# Mutating a minibinder against cysteine-rich secretory protein 1

The target was mammalian cysteine-rich secretory protein 1, a secreted protein of the male reproductive tract.

Target sequence: MAMKHLLYLAATAGFLTILIVRAKPAPVPYNTLLTELATVQEEIVTVHNNLRRGVIPSASNMLKMDWSEEAAQNARMLSTQCELRESSAPRRRITNTFCGENMHLTSYAISWSNVIEIWYNESKYFKYGEWTSMDNGITIEHYTQVVWATSYLIGCGISSCPKRMSTQYLYVCHYCHEGNDLAKRNEPYNVGTPCEDCPNDCENKLCTNPCLYYDEYNNCKTQKRSFGCSRSTFCKASCLCDTEIK

The starting design was a 74-residue minibinder: MSEERREYIKEMAKASLKKAKGYYIILYKKSGELRILLDIDGESMNIRDENPEEILALFKELLELFEEKARRDQ

In silico complex, binder last:
């Protein structure tokens, strides 16, 4: 969490004062966060794509994300569990693929932009290509999912979660294809000049040519070579896509 | 996991292990699932199934292939 509680001076009686801003995000009305609203969907997609454009080091294969209503329906349902408990993989299935998951639980409602920035700010602990220690409760998995190059569909949901004395809010986003492959977690995208891997399918530093299928295994090049595509049914991206980002 | 998928994975592993210089296998839990990371000479398979008994049975079979490889290299 990059934001910290800071000392501040608040204006009173009409004086101009220098406000030292608190680190805490401003509250918003819960009904402005419902992901059925097109403006909310646009905010979520736009914030993700802006963050994906700006990764350091720069990405050569970063796909532009689009909204997935299928993924959003799953995320909305999961948000009703009102607990920070990772869902099972079947609960994140959509047509032709599985999706990854980021969750955040708050004590008051904050904007989707703030939640997504909270996930992205794990980047301060991330160094591309290097194993990150999990000691001391440090996690980078929310960040790596946000910037996972081949995750090109996003769908999110939120629920209010009443407690005896307060209300909590559970934010859930699903990312398809699923990111954070254990073997590639520290390389969520290819390093290079923006759109280097998609020279004919580029929009504002993001690739626009996703492979609609994914490879179930990291050795699909070898499987395809050894057993051919008729036997390598787990290697759909390698077998069905050519120049598409996969 | 279908029987065809199991046999394909074992066949691929056995073929890949034949001249392998380095290999490892990890059984781990993620998202409420047991999973296998099988790595042979830097090429990996992340093997998943909703049924943990399928994963455990496959892990034991793959481990037997590793033991055979280790004996052969002796």

The site on the target included a helical stretch around Gln223 and Phe227, the adjoining loop at Tyr217 to Asn219, and a largely charged region around Glu86, Arg92 and Glu178. The binder presented its first helix, three strands and their loops. Residues numbered up to 74 below are the binder's, and higher numbers are the target's.

All structures and outcomes were computed, with none measured in an experiment. Each step was compared with the parent sequence, meaning the best design up to that point.

## Step 1: Ile47Leu/Arg48Trp

Ile47Leu/Arg48Trp ranked lower than the parent sequence. Ile47, on the third strand, had only grazed target Tyr217, while Arg48, in the following loop, had formed a salt bridge with Glu178. Tryptophan cannot supply that charge, a plausible cost, but the variant could not be placed reliably on the target.

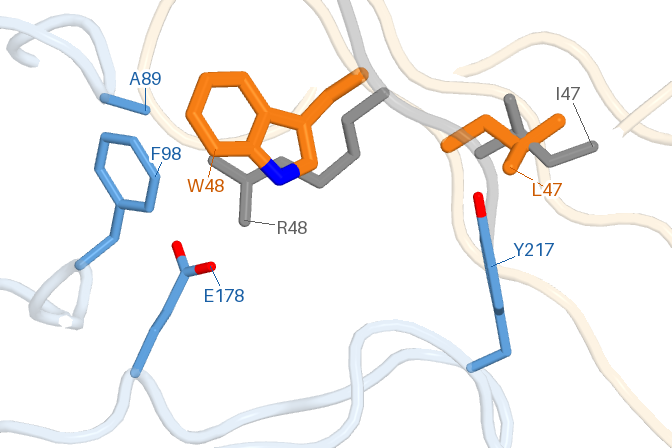
Ile47Leu/Arg48Trp near target Glu178 and Tyr217, with old side chains gray, new ones orange and target residues blue. Here and below, any dashes link polar atoms that lie close in one sampled model; only those that persist from model to model count as bonds in the text.

## Step 2: Lys30Asn/Arg35Phe

Lys30Asn/Arg35Phe weakened predicted binding. On the first strand, Lys30 had paired with target Glu86 and Glu141; on the second, Arg35 had sat near the like-charged Arg92. Losing the lysine's salt bridges may have outweighed any relief of repulsion, although the variant's position was too uncertain to tell.

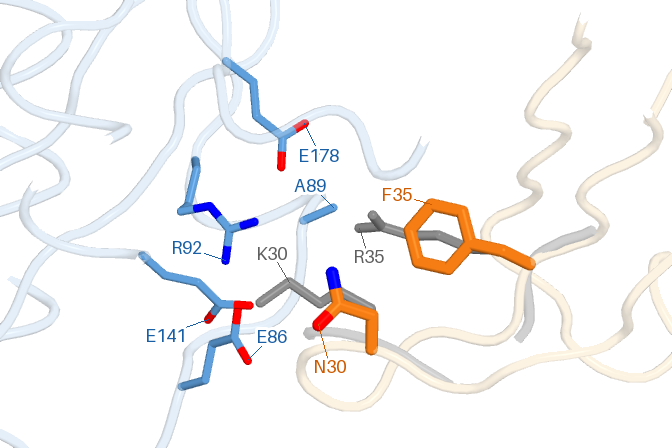
Lys30Asn/Arg35Phe laid onto the parent's pose, near target Glu86, Arg92 and Glu141.

## Step 3: Ser44Glu/Glu50Gly

With Ser44Glu/Glu50Gly, the design ranked lower. Ser44 had joined the third strand to target Asn218 and Asn219, backbone to backbone, with a further hydrogen bond to Asn218. Loop residue Glu50 had rested against Pro90. No dependable complex emerged; glutamate may have crowded the strand pairing, or glycine may have loosened the loop.

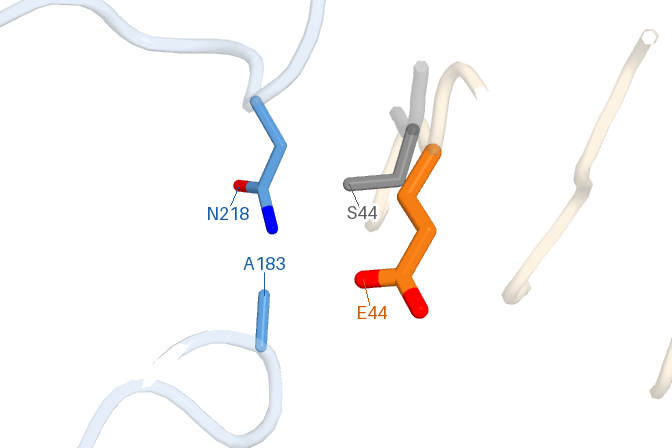
Ser44Glu beside target Ala183 and Asn218.

## Step 4: Glu43Asp/Asn46Asp

Glu43Asp/Asn46Asp left the ranking essentially unchanged. Both lay on the third strand. Although shorter, Asp43 kept the glutamate's packing against target Asn219 and its hydrogen bond to Thr222. Asp46 exchanged a hydrogen bond to Asp181 for a nearby like charge, with no evident net penalty. Neither mutation was kept at this step.

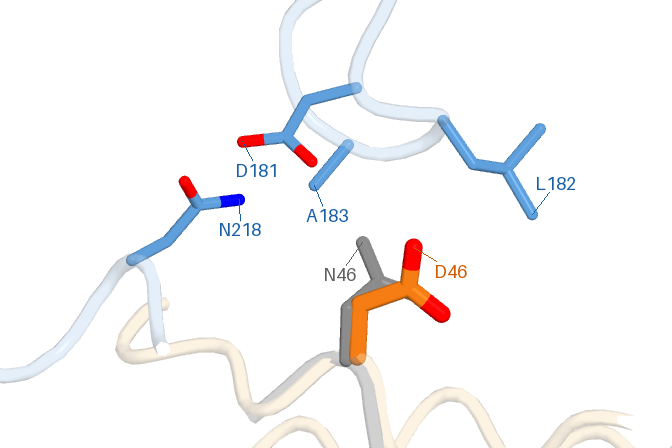
Asn46Asp near target Asp181, Leu182 and Asn218.

## Step 5: Tyr8Glu/Glu11Arg

Tyr8Glu/Glu11Arg ranked about level with the parent sequence. In the first helix, Tyr8 had hydrogen-bonded to target Gln223 and Ser232 and lain against Gln223, Phe227, Arg231 and Phe234; Glu8 touched only Phe234. Arg11 lost the glutamate's Phe227 contact and Arg231 salt bridge.

Elsewhere, binder Lys30 and Ser31 let go of Glu86, the former engaging Glu178 and Gly179 and the latter Ala89. That rearrangement may have compensated, but the pair was not adopted.

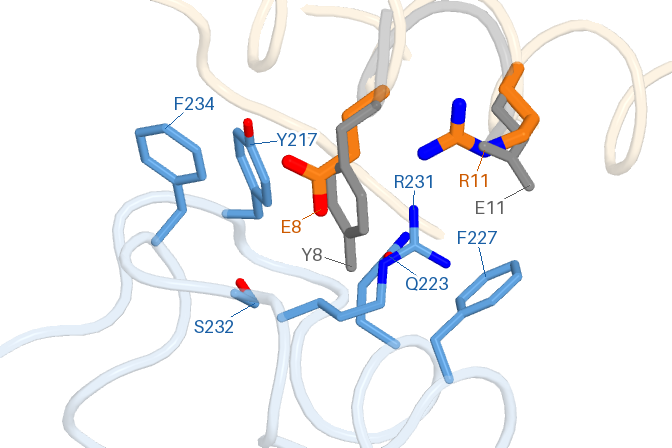
Tyr8Glu/Glu11Arg facing target Gln223, Phe227, Arg231 and Phe234.

## Step 6: Tyr28Arg/Arg48Lys

Predicted binding was weaker for Tyr28Arg/Arg48Lys, which had no well-defined placement. Arginine at 28 put a charge where the first strand's tyrosine had covered hydrophobic target Leu182. Lysine at 48 preserved the charge used to pair with Glu178, but had less reach and fewer hydrogen-bond donors. Either could have been responsible.

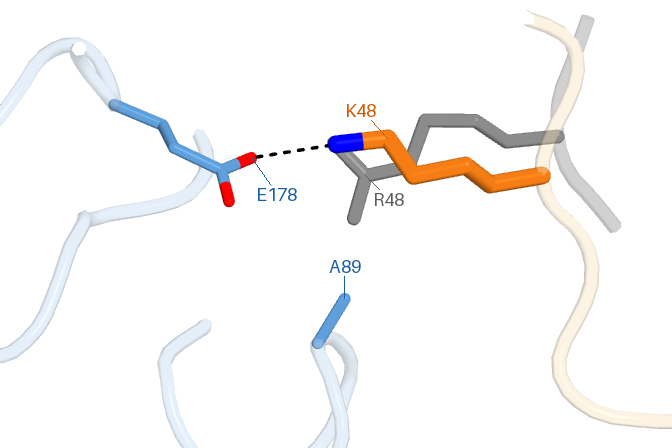
Arg48Lys near target Ala89 and Glu178.

## Step 7: Ser31Leu/Met45Ala

Ser31Leu/Met45Ala made little difference to the ranking and was set aside. Loop residue Ser31 had hydrogen-bonded to target Glu86 and Arg92. Leucine reached both through its backbone and leaned against Arg92 and Glu178. On the third strand, Ala45 retained the methionine's contact with Tyr217 but lost Asn219.

Binder Arg35 gained a salt bridge to Glu178, while Tyr8 and Glu11 gave up some contacts. Gains and losses apparently balanced.

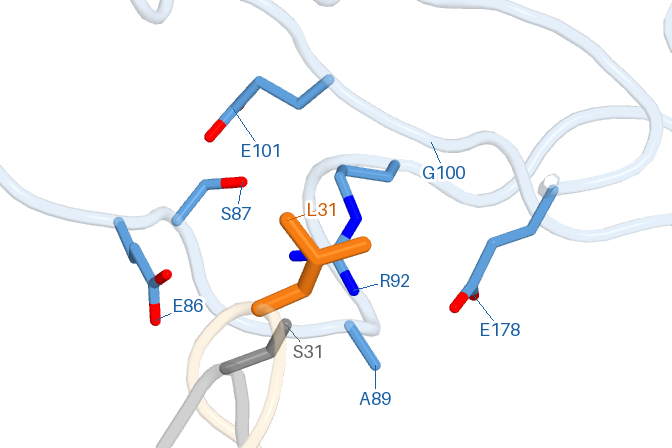
Ser31Leu among target Glu86, Arg92 and Glu178.

## Step 8: Arg5Gly/Ile9Leu

Arg5Gly/Ile9Leu ranked below the parent sequence. Arg5 had formed a salt bridge with target Glu216 and packed against Phe234, whereas Ile9 had only brushed Tyr217. Glycine removes the side chain and tends to destabilize helices, which could have unsettled the first helix. With no trustworthy model of the complex, a contribution from leucine remained possible.

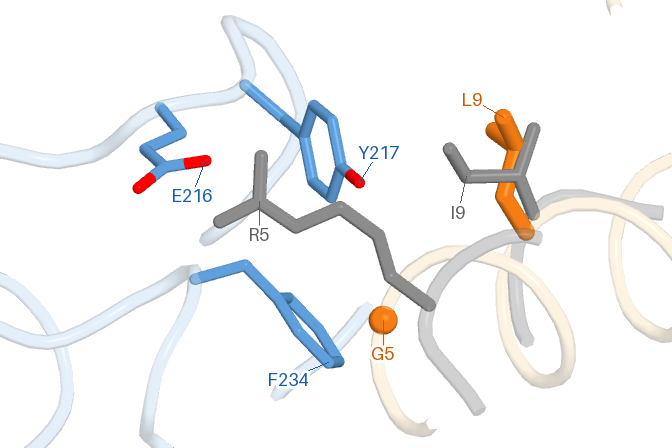
Arg5Gly/Ile9Leu near target Glu216, Tyr217 and Phe234.

## Step 9: Met12Val/Asn46Asp

Met12Val/Asn46Asp made predicted binding much stronger and became the parent sequence. Val12 packed against target Gln223 and Phe227, as methionine had, while binder Ile9 newly reached Phe234 and Ala15 reached Phe227. The compact valine may have let the helix settle closer.

Asp46 lost the hydrogen bond to Asp181 and only skimmed Leu182 and Tyr217, and binder Lys30 lost its Glu86 salt bridge. Asn46Asp had brought no gain in step 4, hinting that valine mattered more, but neither was tested alone.

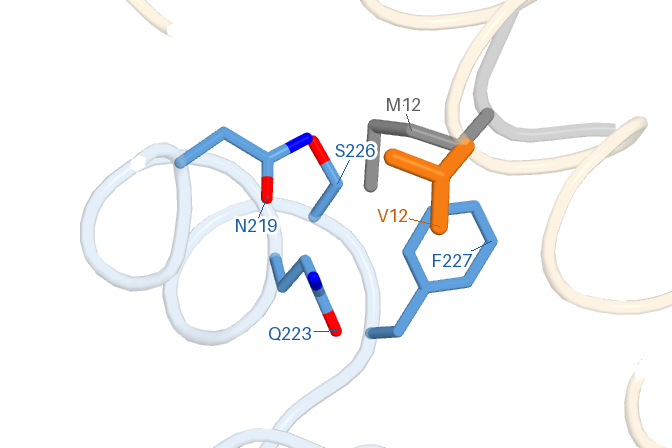
Met12Val beside target Gln223 and Phe227.

## Step 10: Glu33Asp/Glu43Lys

Glu33Asp/Glu43Lys ranked far below the new parent sequence and gave no reliable bound arrangement. Glu33, on the second strand, had scarcely met target Ser88 and Ala89. Glu43 had a clearer role against Asn219 and Thr222, so reversing its charge, close to target Lys221, seemed the likelier cause.

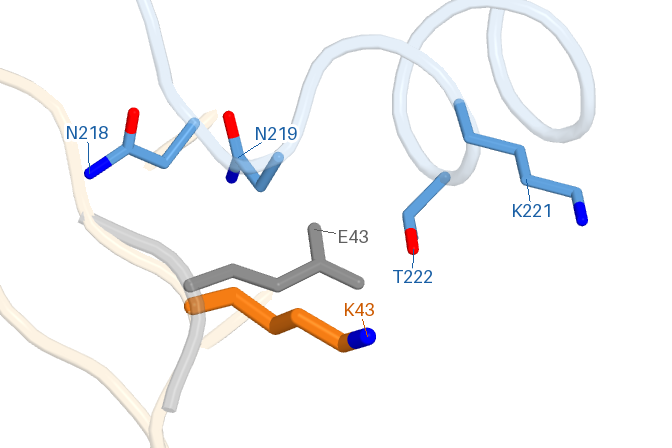
Glu43Lys near target Asn219, Lys221 and Thr222.

## Step 11: Leu37Ile/Glu43Ser

For Leu37Ile/Glu43Ser, predicted binding was much weaker, and the binder's placement was uncertain. Leu37, on the second strand, had lain against target Leu182, a fit that isoleucine's different branching might have disturbed. Serine at 43 lacked the carboxylate shared by glutamate and the tolerated aspartate, consistent with a preference for an acid beside Thr222.

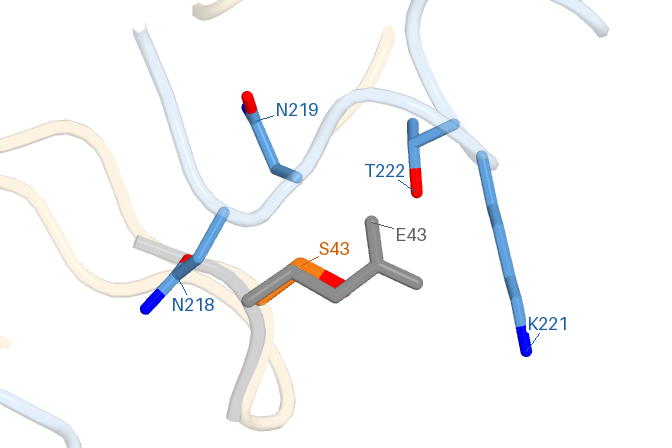
Glu43Ser near target Asn219, Lys221 and Thr222.

## Step 12: Arg48Tyr/Glu50Met

Arg48Tyr/Glu50Met fell far down the ranking. Arg48 had bridged to target Glu178 despite lying near the positive Arg92, and Glu50 had contacted Pro90. Replacing both loop charges with more hydrophobic groups probably suited this polar region poorly, though no credible complex was available to check.

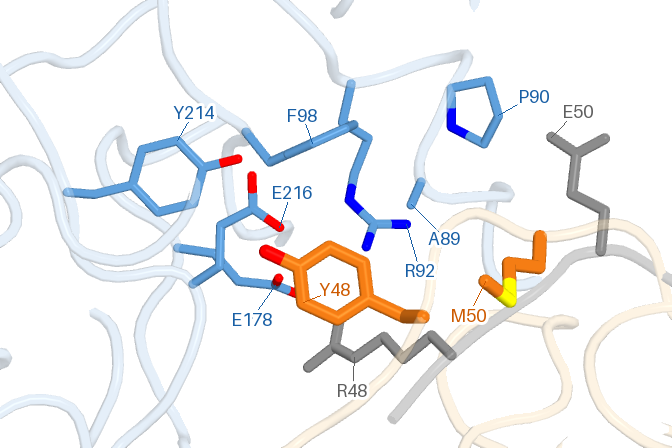
Arg48Tyr/Glu50Met near target Pro90, Arg92 and Glu178.

## Step 13: Arg5Asp/Ala15Tyr

Arg5Asp/Ala15Tyr ranked higher and was carried forward as the parent sequence. Ala15 had touched only target Phe227; tyrosine spread across Thr222, Ser226 and Phe227 and hydrogen-bonded to Ser226. A ring with a hydroxyl suits such a partly aromatic, partly polar surface and plausibly drove the gain, though it was not tested separately.

Asp5 kept the Phe234 contact but lost the Glu216 salt bridge, which was therefore dispensable here. Binder Tyr8 also lost its hydrogen bond to Ser232.

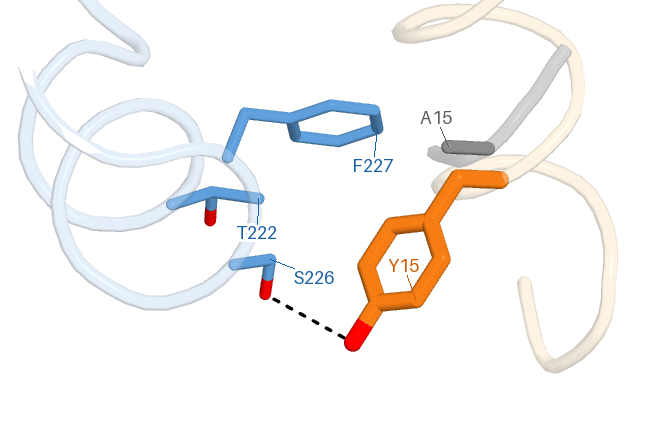
Ala15Tyr against target Thr222, Ser226 and Phe227.

## Step 14: Tyr8Leu/Arg48Gly

Tyr8Leu/Arg48Gly sharply weakened predicted binding and left the complex ill-defined. Leucine could not reproduce Tyr8's hydrogen bond to target Gln223, or probably its broad coverage of Phe227 and Phe234. Glycine removed the charge that paired with Glu178. Because Tyr8 had been replaced without a net loss in step 5, albeit in an earlier parent, Arg48Gly was the stronger suspect.

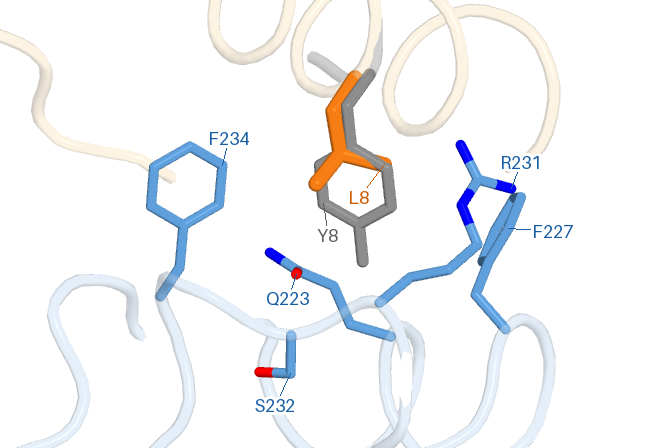
Tyr8Leu near target Gln223, Phe227 and Phe234.

## Step 15: Ala13Val/Tyr24Glu

Ala13Val/Tyr24Glu left predicted binding about the same and was not retained. Neither position 13 in the first helix nor position 24 on the first strand made a lasting target contact, before or after mutation, which probably explained the indifference.

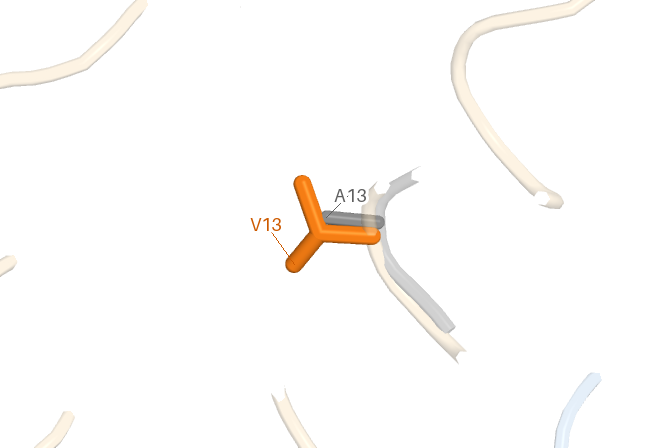
Ala13Val, with no target residue close enough to be drawn.

## The final design

The best design came from step 13 and carried Arg5Asp/Met12Val/Ala15Tyr/Asn46Asp. It ranked far above the start, with a confidently predicted interface.

Final sequence: MSEEDREYIKEVAKYSLKKAKGYYIILYKKSGELRILLDIDGESMDIRDENPEEILALFKELLELFEEKARRDQ

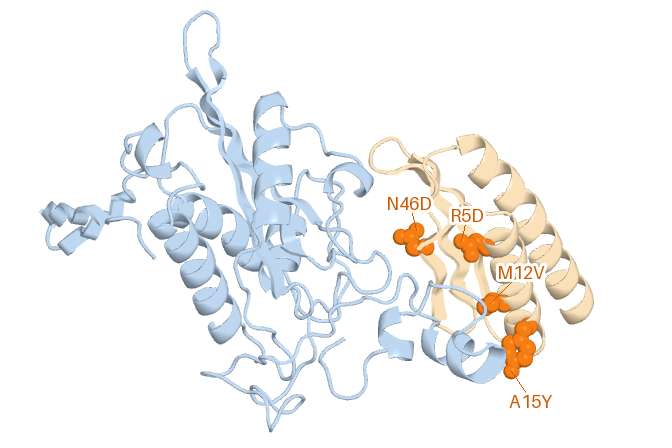
The final complex, with the target pale blue, the binder pale orange and side chains differing from the start as orange spheres.

## What the target wants from a binder

The predictions favored a helix fitted closely against target Gln223, Phe227 and Phe234, with compact valine at 12 and tyrosine at 15 reaching Ser226. Tyr8, Ile9 and Glu11 completed that face, although 8 and 11 could be changed together in the starting design. On the third strand, they favored an acid at 43 beside Thr222 and serine at 44, whose backbone paired with Asn218 and Asn219. They also supported keeping Tyr28 and Leu37 by Leu182, Arg48 opposite Glu178, and Glu50 against Pro90.

Every variant that replaced Arg48 ranked lower, even with lysine. Other choices the predictions discouraged were lysine or serine at 43, glycine at 5 or 50, and the Lys30Asn/Arg35Phe pair, while positions 13, 24, 31 and 45 appeared more permissive. Since all mutations came in pairs, these preferences for individual residues remained inferences.